Designing a minibinder for ribosomal protein eL30

The target is large ribosomal subunit protein eL30 from Euryarchaeota.

Target sequence: MMDIGKSLRTAVKTGKVQFGSRQTLKSLKEREAELIILARNCPYNYRKEIEEKSEDVLIYPFDGSGKDLGILCGKPFIISSLSIADEGESDIIDLLSNSKR

Starting binder sequence: MLSEEEKREIAELLLEALEIAGIDFDEETAERILEAIDRMGPEDADQFLDIVETDFDDPRARAKNLLGFIAYVYERNRRR

Folding the sequences together gives this model.
Amino acid sequence: MMDIGKSLRTAVKTGKVQFGSRQTLKSLKEREAELIILARNCPYNYRKEIEEKSEDVLIYPFDGSGKDLGILCGKPFIISSLSIADEGESDIIDLLSNSKR
Amino acid sequence: MLSEEEKREIAELLLEALEIAGIDFDEETAERILEAIDRMGPEDADQFLDIVETDFDDPRARAKNLLGFIAYVYERNRRR
Repeated sequence: MMDIGKSLRTAVKTGKVQFGSRQTLKSLKEREAELIILARNCPYNYRKEIEEKSEDVLIYPFDGSGKDLGILCGKPFIISSLSIADEGESDIIDLLSNSKR
Repeated sequence: MLSEEEKREIAELLLEALEIAGIDFDEETAERILEAIDRMGPEDADQFLDIVETDFDDPRARAKNLLGFIAYVYERNRRR
């Protein structure tokens, strides 16, 4: 698994990140999302709708649960998915755009 | 802004999750929960519902995550 934790925490602190699949879908509808991260156990109906509505927005499938993603973001609750509208001082969008390639 | 009906629905969902998990709480904790719910915005309600809808293996896990989110809202809103 690629270690995205430091970059993601920087994006949470300095950028514009919205937590949860409901907020992710709203960010897609408003065309603000630049990157989406999906937890492995994101509910199927949300995952399907996010994938259908993402168009050319990058979706990174996180190899961990929503619990792992919550911990990675420094939050005391699960995060089934999240959207990044502004990476802030992080390199998260560049990092994940070049991942595996 | 959440309506009073929306706040009541959130409180009821939390109490149901706590009851199923067998989690008790004292009056001080109940007051903090209600204060956090009272100050929720629409984005907070969305994340709360995302947690409710998550398929947890264990009722205690759902309750713990809902309480964790409530605690997050409570602490965030202490700043004015």

Every structure and every verdict on binding here is a computed prediction, not a measurement.

Candidate 1. Can you tell me whether Q47→N, F56→V and Y72→R together improve the starting binder's predicted affinity? Result: No, predicted affinity drops, and the starting design remains the baseline. In that design, binder Q47 hydrogen-bonds to the target backbone at G20 and I78, F56 rests on target I78, and Y72 lies against target K75 and F77. The candidate cannot be placed reliably, so its contacts are unknown and no single substitution can be blamed.

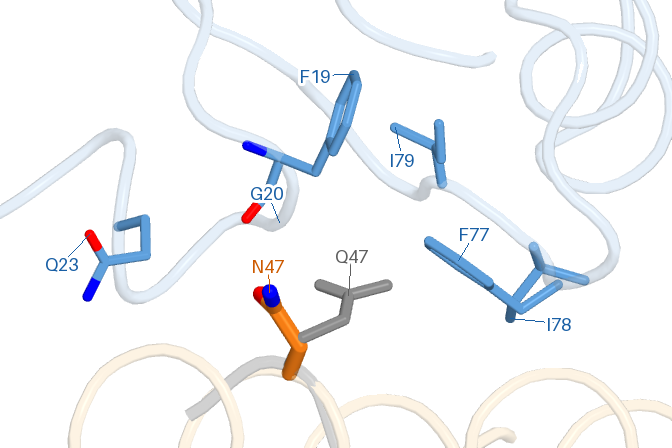
Q47→N is overlaid on the baseline pose near target F19, G20, F77 and I78, with the old side chain gray, the new one orange and target residues blue. Here and below, any dashes link polar atoms that lie close in one sampled model; the text goes by what most predictions agree on, which may be fewer bonds.

Candidate 2. Is a binder with E53→D, F56→Y and Y72→D likely to gain or lose affinity? Result: Likely neither; predicted affinity holds, and the baseline stays. The shorter D53 keeps the salt bridge to target R22 but loses the hydrogen bond to target Y46. Binder Y56 still meets target I78, while D72 touches target F77 and pairs with K75's positive charge. Gains and losses may cancel.

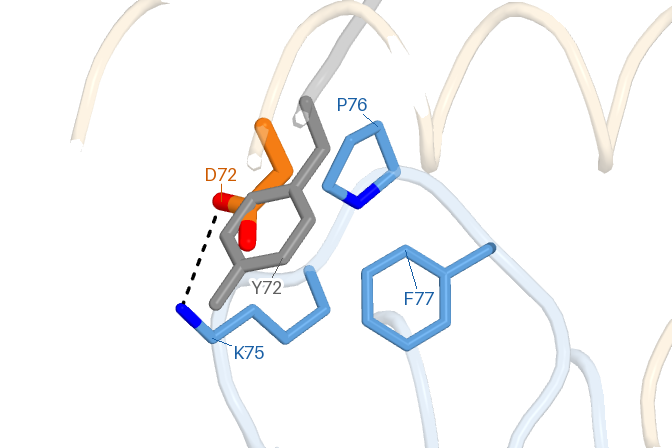
Y72→D is shown beside target K75, P76 and F77.

Candidate 3. Does the D50→N variant lose predicted affinity? Result: Yes, a loss is predicted. Binder D50 accepts hydrogen bonds from the target backbone at S21 and R22 and forms a salt bridge with R22. Asparagine is similar in size but neutral, and no dependable binding arrangement emerges, suggesting that the charge matters.

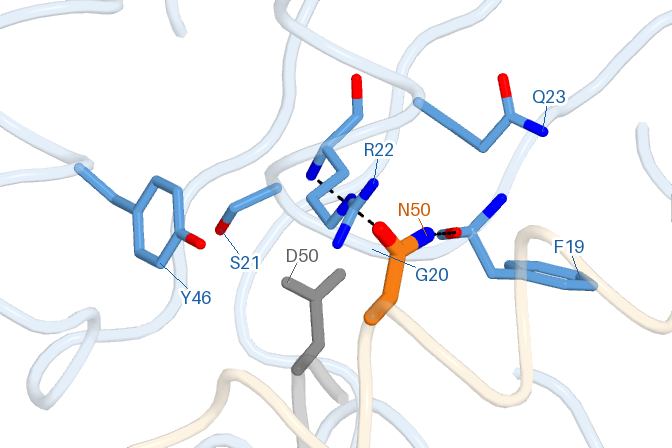
D50→N appears with target G20, S21, R22 and Q23.

Candidate 4. Which way does predicted affinity move with E43→K, F69→L and Y72→R? Result: Downward, in the model. In the baseline, E43 touches target Q23, while F69 and Y72 both lean on target F77. Removing two aromatic rings and adding positive charge near a basic surface could both hurt, but the candidate's placement is too uncertain to tell.

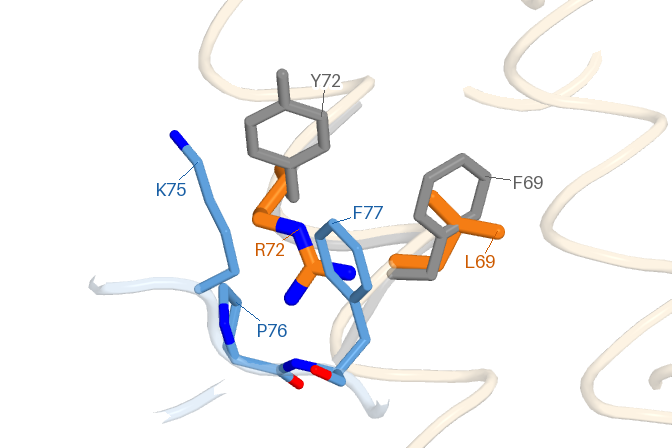
Y72→R and F69→L are overlaid on the baseline pose beside target K75, P76 and F77.

Candidate 5. Would you say F56→Y alone improves predicted affinity? Result: No, it is expected to hold steady, and F56 stays. Phenylalanine in this binder loop sits against target I78, whereas tyrosine only grazes it. The added hydroxyl brings no evident benefit.

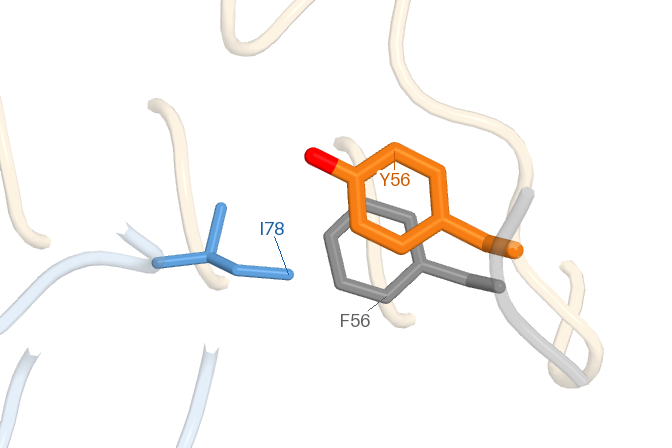
F56→Y is shown next to target I78.

Candidate 6. Should we expect N65→L to gain or lose affinity? Result: Probably neither; computed affinity is about the same, and leucine is not adopted. N65, in the binder's fourth helix, touches target I78 and hydrogen-bonds to its backbone. Leucine's side chain cannot make that bond and finds no lasting contact. The binder also sits differently, so this tie does not show that the bond is dispensable.

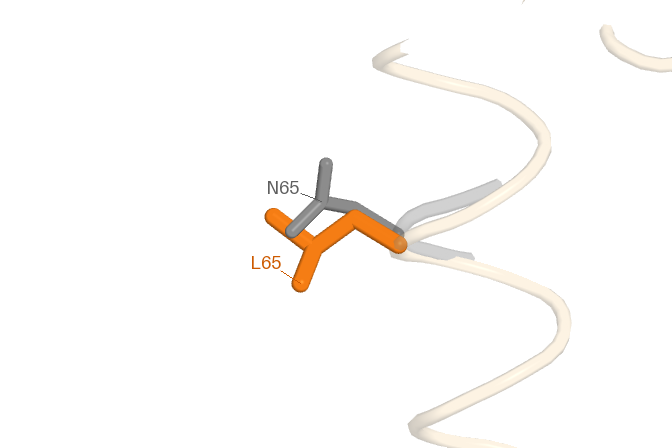
N65→L is shown with the old binder laid onto the new pose and no target residue near enough to draw.

Candidate 7. Does the N65→H variant lose predicted affinity? Result: No, it is predicted to gain, and H65 enters the baseline. Like asparagine, histidine touches target I78 and hydrogen-bonds to its backbone. Its ring may fill the space better while preserving the polar bond, though the unchanged contacts do not establish that.

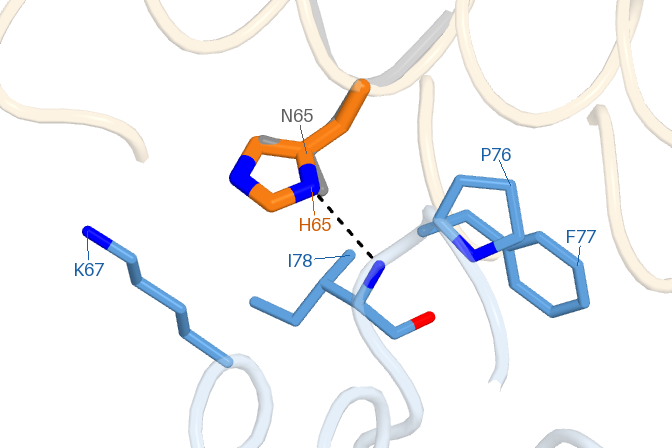
N65→H appears among target K67, P76, F77 and I78.

Candidate 8. In which direction do D46→N, D50→Y and Y72→I take modelled affinity? Result: Steeply downward, by prediction. In the baseline, D46 hydrogen-bonds to target Q23, D50 grips target S21 and R22, and Y72 covers target K75, P76 and F77. The candidate has no trustworthy placement. Losing two acids beside R22 is a plausible cause, consistent with candidate 3, but the three effects cannot be separated.

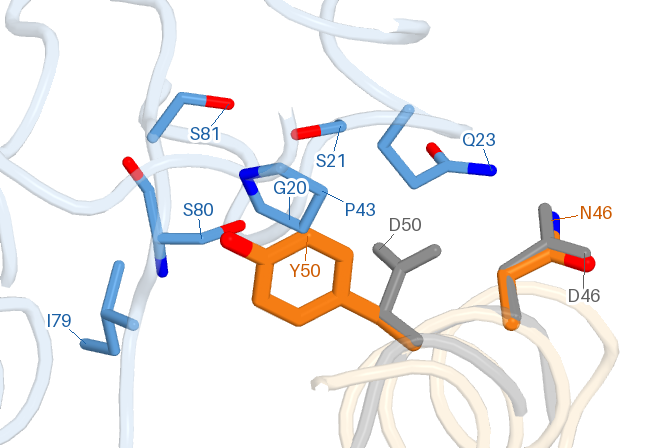
D50→Y and D46→N are overlaid on the baseline pose near target G20, S21, Q23 and S80.

Candidate 9. Can you tell me whether T54→A improves predicted affinity? Result: Yes, the predicted gain is large, and A54 joins the baseline. Threonine in this binder loop only brushes target I78, while alanine settles against it. Removing a branched, partly polar side chain may let the loop approach this hydrophobic residue more closely.

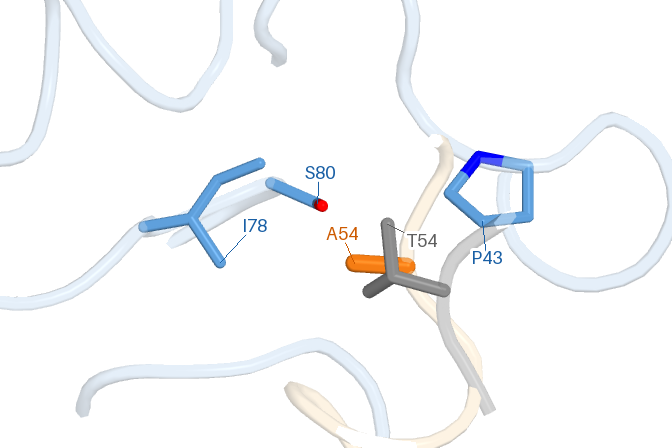
T54→A is shown with target P43, I78 and S80.

Candidate 10. Is D50→E likely to gain or lose affinity? Result: Likely to lose, by a wide predicted margin. Glutamate still bonds to the target backbone at S21 and R22 and picks up contacts with target S21 and Y46, but the R22 salt bridge disappears. Binder Q47 gains a hydrogen bond to the backbone of target I78, yet binder D46, L49 and A54 lose their packing against target Q23, R22 and I78, respectively. The charge is unchanged, so the extra length probably disturbs the fit.

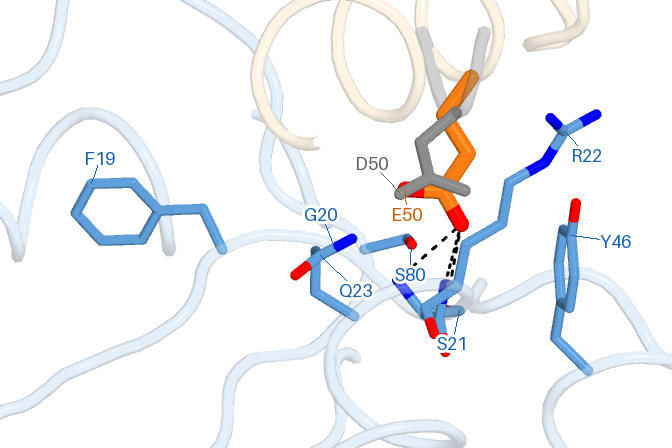
D50→E appears beside target G20, S21, R22 and Y46.

Candidate 11. Does L49→M cost the binder predicted affinity? Result: No, modelled affinity is preserved, and the baseline keeps L49. Either hydrophobic side chain, on the binder's third helix, lies against target R22. Binder D50 loses its salt bridge to R22 in this model, and the contacts do not explain why that carries no clear penalty.

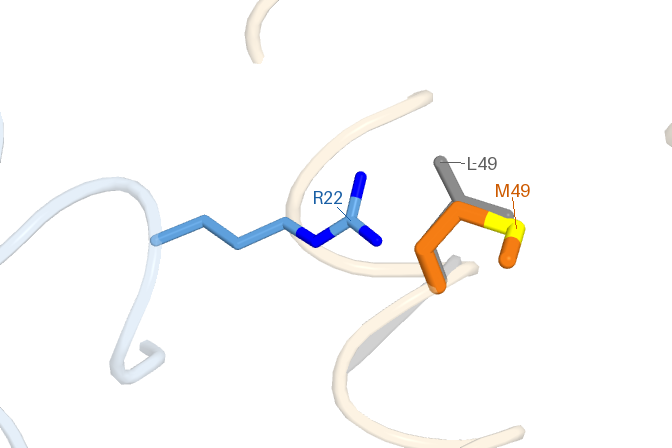
L49→M is shown beside target R22.

Candidate 12. Where does computed affinity go with E53→P? Result: Sharply downward, the model predicts. Binder E53 forms a salt bridge with target R22 and a hydrogen bond with target Y46. Proline's side chain offers neither and may distort the end of the third helix. No reliable complex emerges to distinguish these explanations.

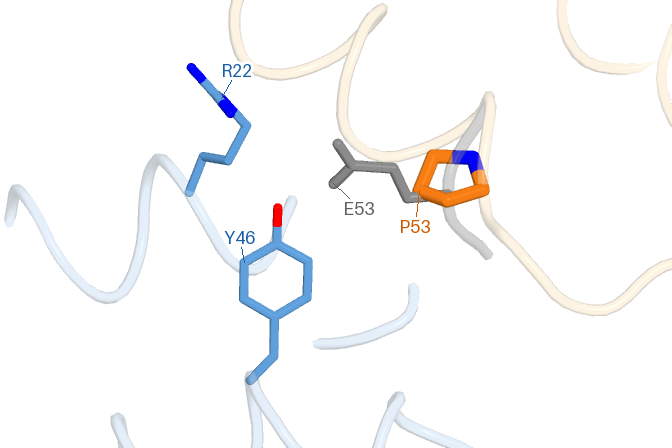
E53→P appears with target R22 and Y46.

Candidate 13. Would D50→N improve predicted affinity now that the baseline carries H65 and A54? Result: No, predicted affinity falls steeply. N50 keeps the hydrogen bond to target R22's backbone and adds one to target Q23, but loses the salt bridge and the bond to target S21. Although binder Q47 gains contact with target F77, binder E43 and D46 let go of Q23. A neutral amide again seems a poor replacement for this carboxylate.

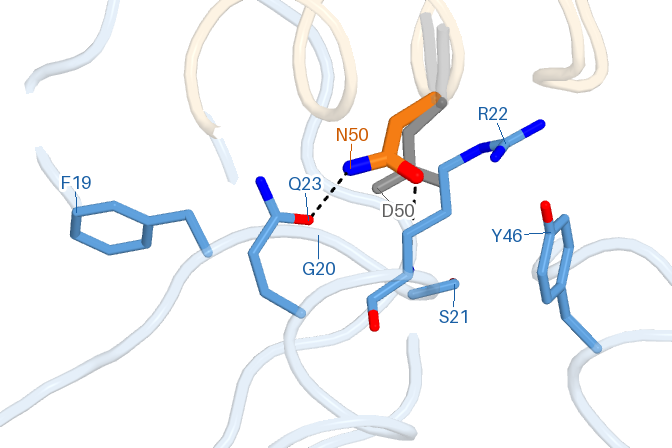
D50→N is shown among target G20, S21, R22 and Q23.

Candidate 14. Would you expect F56→H to gain or lose affinity? Result: A gain is predicted, and H56 is carried forward. Both rings rest on target I78, so the contacts leave the gain unexplained. Since tyrosine made little difference earlier, perhaps a smaller polar ring suits this loop better.

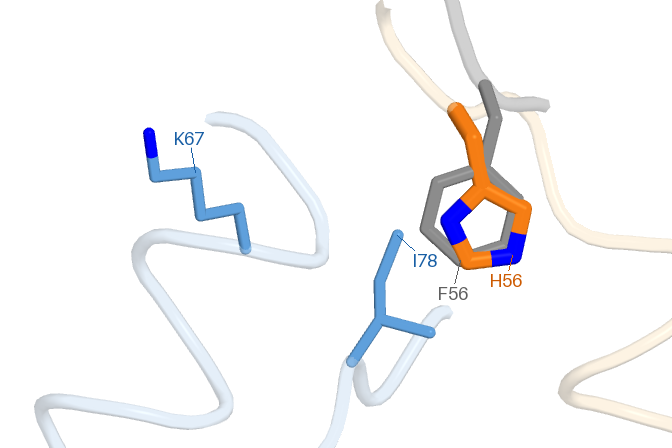
F56→H appears near target K67 and I78.

Candidate 15. Does a binder with E53→V, G68→A and F69→K lose predicted affinity? Result: Yes, the computed loss is large. Valine cannot reproduce E53's polar bonds to target R22 and Y46. Alanine adds bulk where G68 skims target P76, and lysine puts a charge where F69 meets target F77. Any of these could contribute, and the model cannot position the candidate with confidence.

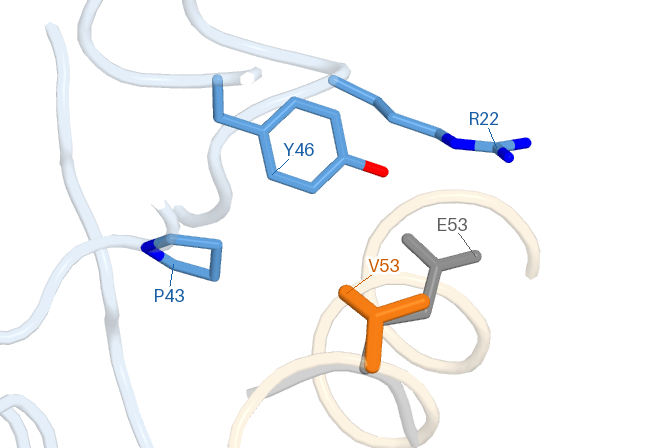
E53→V is shown with target R22, P43 and Y46.

Candidate 16. Which way do E53→S, H56→I and H65→Y move predicted affinity? Result: Far downward, in the model. Serine lacks the reach and charge that E53 offers target R22, and isoleucine replaces a ring beside target I78. Tyrosine may be too long to mimic H65, which touches target F77 and I78 and bonds to the latter's backbone. Without a credible placement, these remain conjectures.

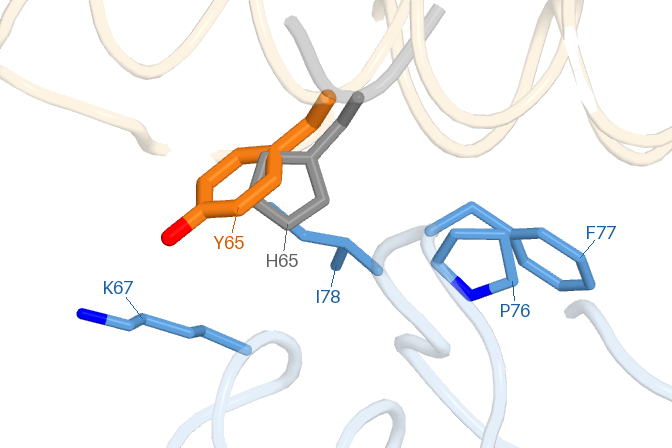
H65→Y is overlaid on the baseline pose near target K67, P76, F77 and I78.

Candidate 17. Can you tell me whether E19→R, A21→G and Q47→V improve predicted affinity? Result: Yes, predicted affinity improves, and all three are kept. Binder positions 19 and 21, in the first helix, make no persistent target contact before or after. At position 47, glutamine's contact with target F19 gives way to valine's with target F77. That hydrophobic pairing is a plausible contributor, but valine is never tested alone.

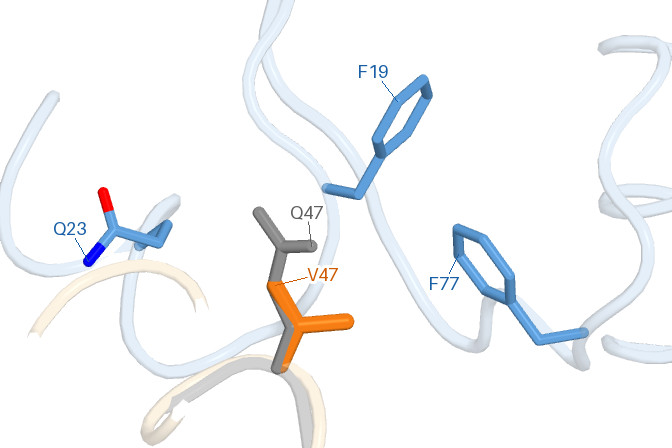
Q47→V appears beside target F19, Q23 and F77.

The best design overall is candidate 17, which carries E19→R, A21→G, Q47→V, T54→A, F56→H and N65→H. It is predicted to bind far better than the starting design, and its interface is modelled with confidence.

Final binder sequence: MLSEEEKREIAELLLEALRIGGIDFDEETAERILEAIDRMGPEDADVFLDIVEADHDDPRARAKHLLGFIAYVYERNRRR

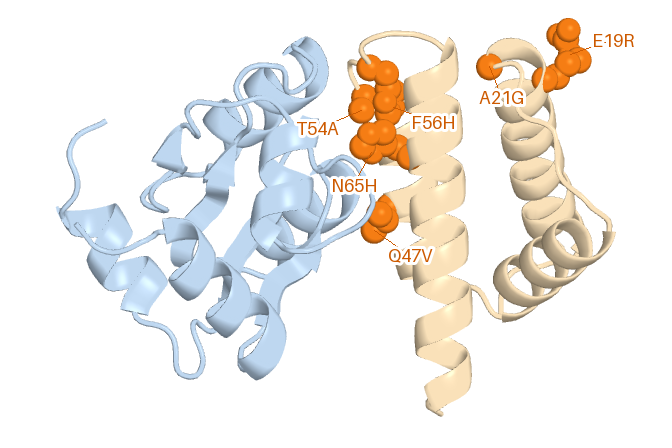
The whole final complex shows the target in pale blue and the binder in pale orange, with side chains that differ from the start as orange spheres.

What, then, does this target want? Around target R22, the predictions favor acids on the binder's third helix. The clearest case is aspartate at 50, whose length and charge appear suited to both R22 and the neighboring backbone. Binder D46 reaches target Q23 and K26, E53 engages target R22 and Y46, and either leucine or methionine at 49 can flank R22.

Around target F77 and I78, the predictions favor close, largely hydrophobic packing, supplied by binder V47, I51, F69 and Y72 together with a small alanine at 54 and histidines at 56 and 65. Those last three each improve predicted affinity as single substitutions, and H65 also hydrogen-bonds to the target backbone.

The predictions disfavor neutralizing or lengthening binder D50 and placing proline at 53. Replacing the ring at 69 also looks risky, though that evidence comes only from combined substitutions. Position 72 is less settled: arginine and isoleucine appear in combinations that lose predicted affinity, while aspartate, paired with target K75, appears in one that holds it.